The target was the DUF427 domain-containing protein from Magnetospirillum moscoviense.

Target sequence: MPEKPVRAIIIDPRSERISEQVVLPTDAGLSKVIGCQLVQLRVPVNDHVAYTNADVLPPLEERHFVYNDILFSGRMVIVSCDLYTHLDCTLSVEEVGSKVQWAYPVLARDGIRFAVEA

Starting antibody Fv, numbered sequentially along each chain: VH: QVQLVQSGAEVKKPGASVKVSCKASGYTFLDYDINWVRQAPGQGLEWMGNIFPKYGRANYNEKFKNRVTMTRDTSTSTVYMELSSLRSEDTAVYYCARLGYDESNYWGQGTLVTVSS VL: DIVMTQSPDSLAVSLGERATINCKSSQSLYSSYYGRDALTWYQQKPGQPPKLLIYWASTRASGVPDRFSGSGSGTDFTLTISSLQAEDVAVYYCQNNGLFKYTFGGGTKVEIK

All structures and outcomes here are computational predictions, and none came from an assay.

The first variant, Y to Q at heavy-chain position 101, ranked worse than the starting baseline. This CDR-H3 tyrosine had lain against target G111, I112 and R113 and hydrogen-bonded to the I112 backbone. The variant could not be placed reliably, but glutamine probably offered too little flat surface to replace the ring.

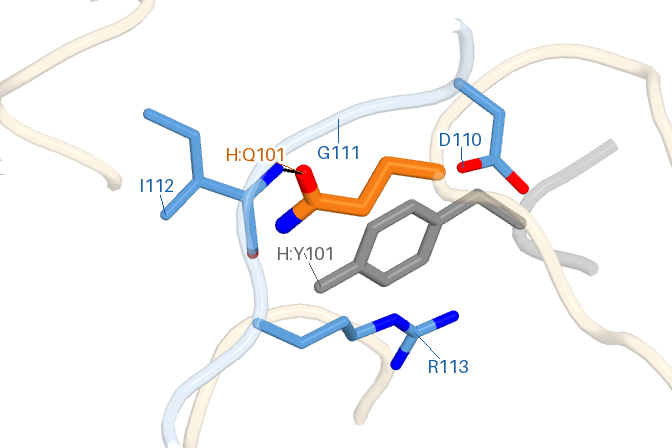
Heavy-chain Y101 to Q near target D110 through R113, with the old side chain gray, the new one orange and the target's residues blue. Throughout, dashed lines are the polar contacts of just the one model drawn; the description keeps to bonds found in a majority of the models.

Two heavy-chain swaps, F to E at position 52 and L to Q at position 99, gave a predicted loss. F52 had covered target V106, R113, F114 and A115, while L99 bonded to R113 through its backbone. Placing a charge on that largely nonpolar patch may have been costly, though the pose was uncertain and neither swap was isolated.

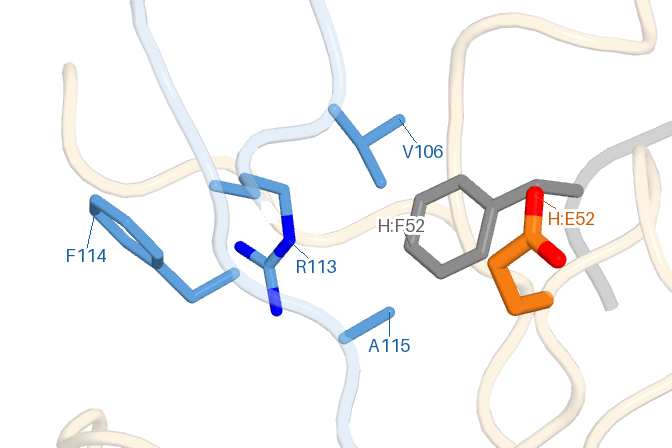
Heavy-chain F52 to E beside target V106, R113, F114 and A115.

With L to F at light-chain position 99, the modelled interface deteriorated. The CDR-L3 leucine had rested on target L71 and F114, sharing a backbone hydrogen bond with the latter. Phenylalanine kept the hydrophobic character, and no dependable pose emerged to explain the loss.

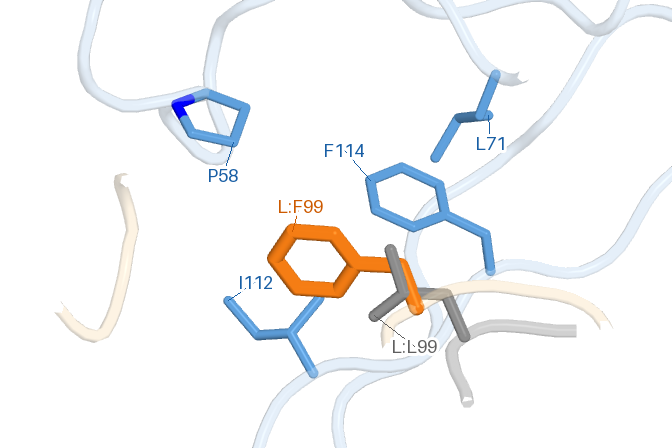
Light-chain L99 to F near target L71, I112 and F114.

Combining L to D at light-chain position 99 with F to Y at position 100 was predicted to bind worse. The original pair had made nonpolar contacts with target V66, L71 and F114. Both replacements were more polar, a plausible mismatch, although their placement remained unresolved.

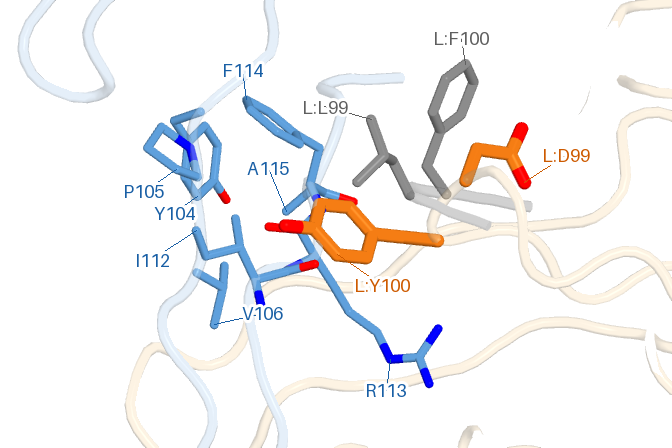
Light-chain L99 to D and F100 to Y, overlaid on the earlier pose, near target I112 through A115.

S to L at light-chain position 32 ranked better and became the baseline. Both serine and leucine only grazed target V56 and L57 from CDR-L1. Leucine suited those hydrophobic neighbours chemically, but such marginal contact did not explain the gain.

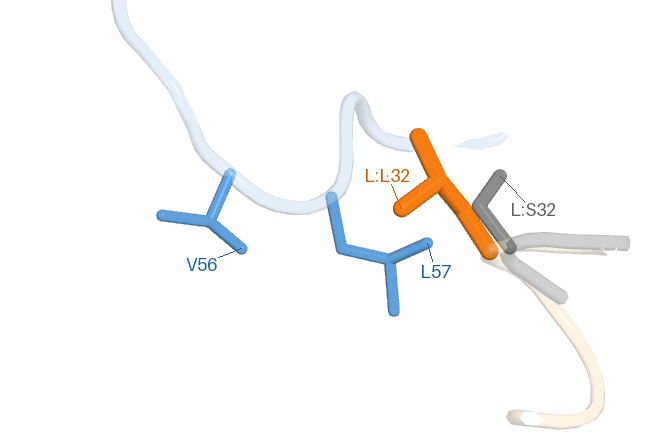
Light-chain S32 to L beside target V56 and L57.

On this baseline, L to F at light-chain position 99 produced a large predicted loss. Here the leucine had retained its packing and backbone bond with target F114. The phenylalanine variant again lacked a trustworthy pose, leaving the cause open.

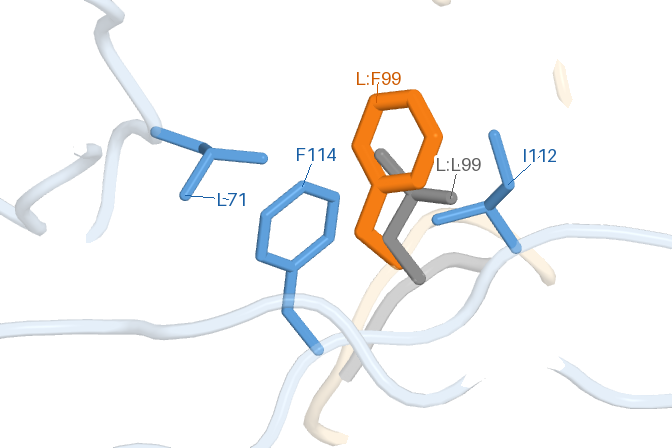
Light-chain L99 to F with target L71, I112 and F114.

G to P at heavy-chain position 100, together with Y to F at position 101, was far inferior by the score. G100 had only skimmed target D110 and R113, while Y101 bonded to the I112 backbone. Proline could have constrained the loop, and phenylalanine lacked the hydroxyl, but the unsettled model could not separate these effects.

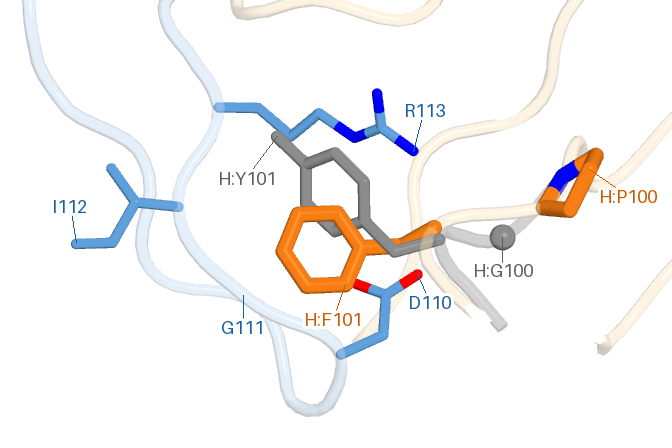
Heavy-chain G100 to P and Y101 to F near target D110 through R113.

The light-chain swaps Q to K at position 27 and Y to H at position 33 ranked far worse. Q27 had hydrogen-bonded to the backbone of target D69, and Y33 had nestled among L57, L60, I112 and F114. No reliable pose was found. Histidine may have covered that hydrophobic cluster poorly, and any attraction between lysine and D69 did not rescue the pair.

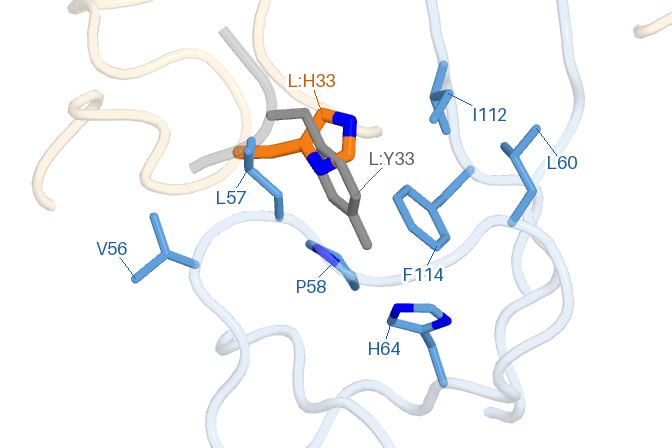
Light-chain Y33 to H among target L57, L60, I112 and F114.

A predicted loss followed R to Y at heavy-chain position 57 with L to I at light-chain position 99. Arginine had contacted target Y104 and A115, whereas tyrosine reached only A115. Isoleucine preserved the F114 packing and backbone bond and added L71. This exchange of contacts did not clearly account for the result.

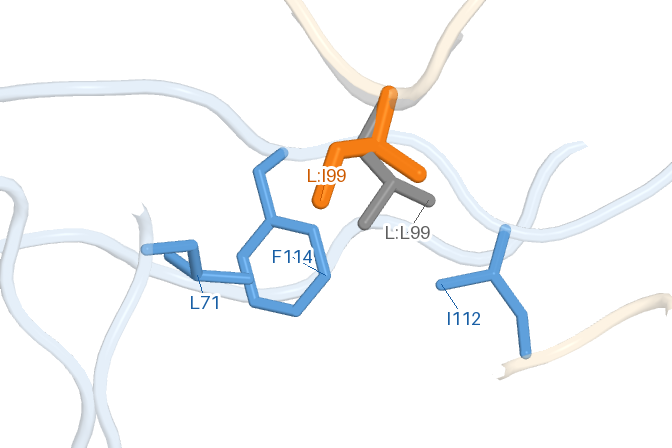
Light-chain L99 to I beside target L71, I112 and F114.

The modelled interface deteriorated sharply with Y to R at heavy-chain position 55 and G to A at light-chain position 98. Y55 had leaned on target V106, and the G98 backbone had bonded to R113. A charge beside valine or a methyl group in a tight loop could each have hurt, but the pose was too doubtful to tell.

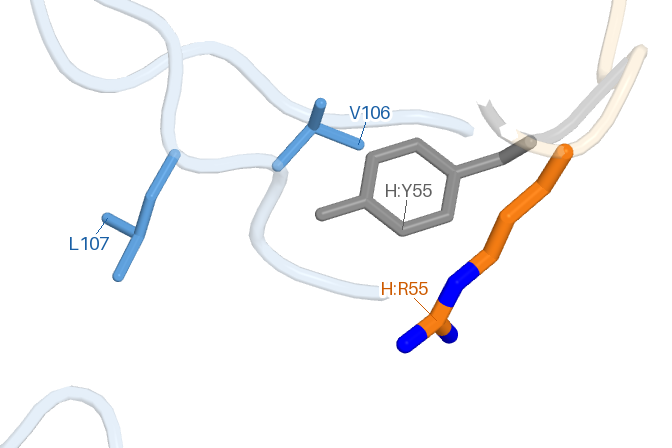
Heavy-chain Y55 to R, superimposed on the earlier pose, near target V106 and L107.

F to M at heavy-chain position 52 was predicted to bind far worse. The CDR-H2 ring had spanned target V106 and R113 through A115. Although methionine could not be positioned with confidence, this loss and the earlier one involving glutamate suggested that aromatic shape mattered beyond hydrophobicity.

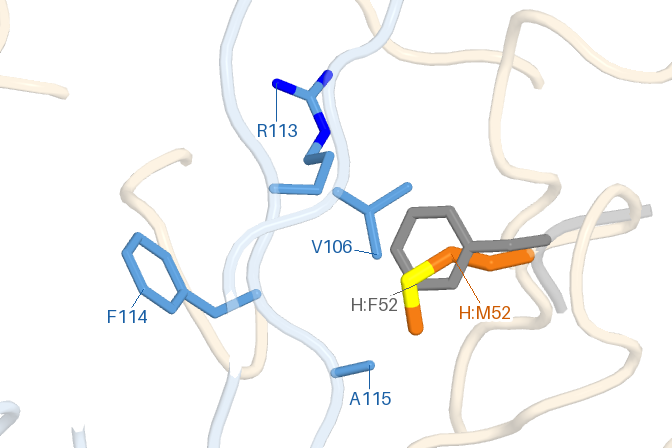
Heavy-chain F52 to M with target V106, R113, F114 and A115.

N to R at heavy-chain position 59 also brought a large predicted loss. Asparagine had hydrogen-bonded to the target backbone at F114 and V116. The variant's pose was indeterminate, but a long, charged side chain probably could not reproduce the short amide's fit along that strand.

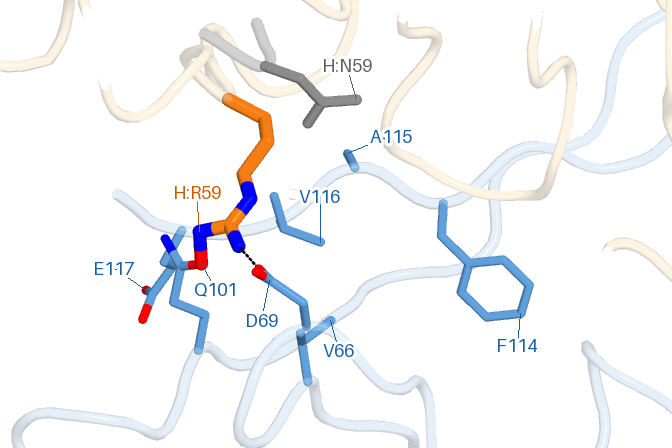
Heavy-chain N59 to R near target F114 through E117.

D to W at heavy-chain position 33, paired with N to D at light-chain position 97, was superior by the score, and both entered the baseline. Heavy-chain D33, initially salt-bridged to target R113, had by then almost lost touch with it. Tryptophan packed across V106, R113, F114 and A115, while heavy-chain F52 gave up the last three and picked up A108. At light-chain position 97, a hydrogen bond to R113 became a salt bridge. Heavy-chain Y101 and light-chain Y102 also gained hydrogen bonds to that arginine. The pair appeared to supply both aromatic cover and a better-placed negative charge, though neither swap could be credited alone.

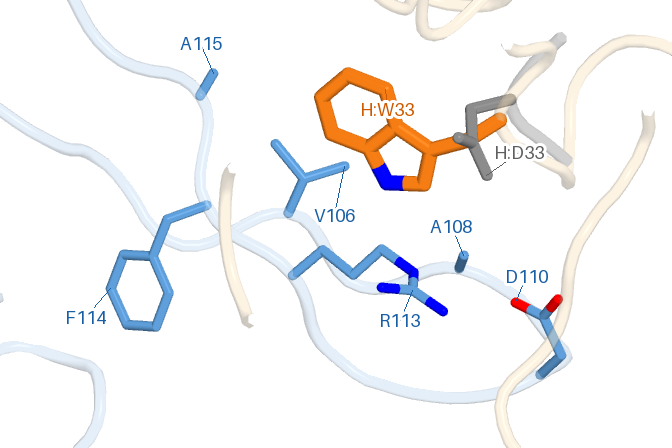
Heavy-chain D33 to W against target V106, R113, F114 and A115.

R to T at heavy-chain position 57 with L to F at light-chain position 99 gave a predicted gain, and both were kept. Threonine scarcely reached target A115, where arginine had packed. Phenylalanine maintained the F114 packing and backbone bond and extended to L71. Elsewhere, heavy-chain Y55 regained V106, and heavy-chain Y101 recovered G111 and traded its R113 hydrogen bond for one to the I112 backbone. Light-chain D1 lost its backbone bond to D69, and light-chain Y33 left L57. Since the phenylalanine swap had ranked worse twice alone, its value seemed to depend on threonine, the preceding swaps, or both.

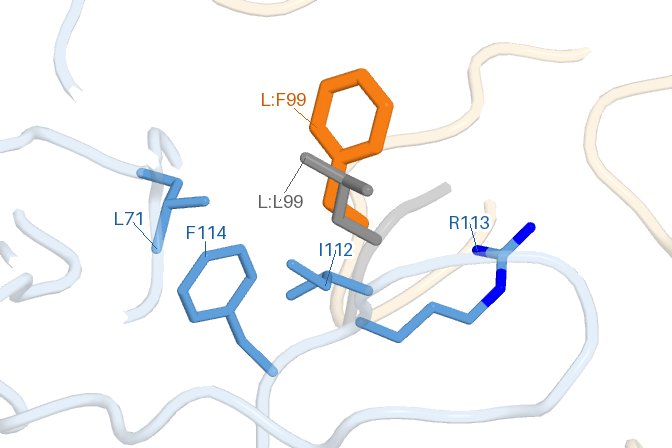
Light-chain L99 to F beside target L71, I112, R113 and F114.

This variant was the best overall and ranked far better than the start, with a moderately confident interface. It carried heavy-chain W33 and T57 and light-chain L32, D97 and F99.

Final sequence: VH: QVQLVQSGAEVKKPGASVKVSCKASGYTFLDYWINWVRQAPGQGLEWMGNIFPKYGTANYNEKFKNRVTMTRDTSTSTVYMELSSLRSEDTAVYYCARLGYDESNYWGQGTLVTVSS VL: DIVMTQSPDSLAVSLGERATINCKSSQSLYSLYYGRDALTWYQQKPGQPPKLLIYWASTRASGVPDRFSGSGSGTDFTLTISSLQAEDVAVYYCQNDGFFKYTFGGGTKVEIK

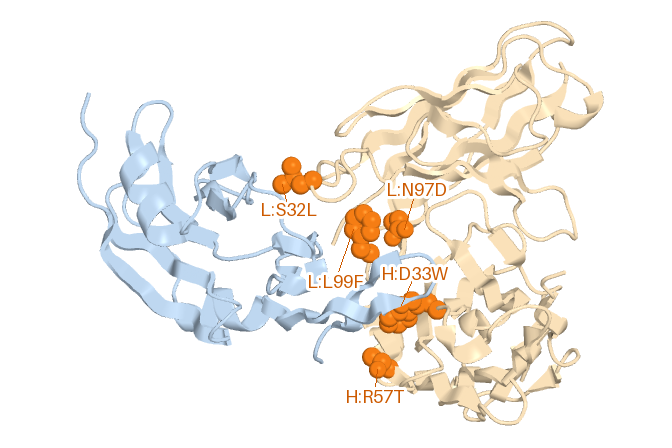
The whole final complex, with the target pale blue, the binder pale orange and the changed side chains as orange spheres.

Overall, the predictions favored a binder built around the target strand from G111 to V116, together with V106. Aromatic side chains suited this surface: heavy-chain W33, F52 and Y55 over V106, heavy-chain Y101 along G111 to R113, and light-chain F100 against V66 and F114. Target R113 was well served by aromatic packing plus an aspartate at light-chain position 97. The strand's backbone called for hydrogen-bond partners, notably a short amide at heavy-chain position 59 and the main chain of light-chain position 99. That position's side chain was best kept hydrophobic, with phenylalanine favored only in the final context. The predictions argued against lengthening heavy-chain N59 to arginine or replacing the contacting rings with polar, charged or flexible side chains, though several of those losses came from paired swaps.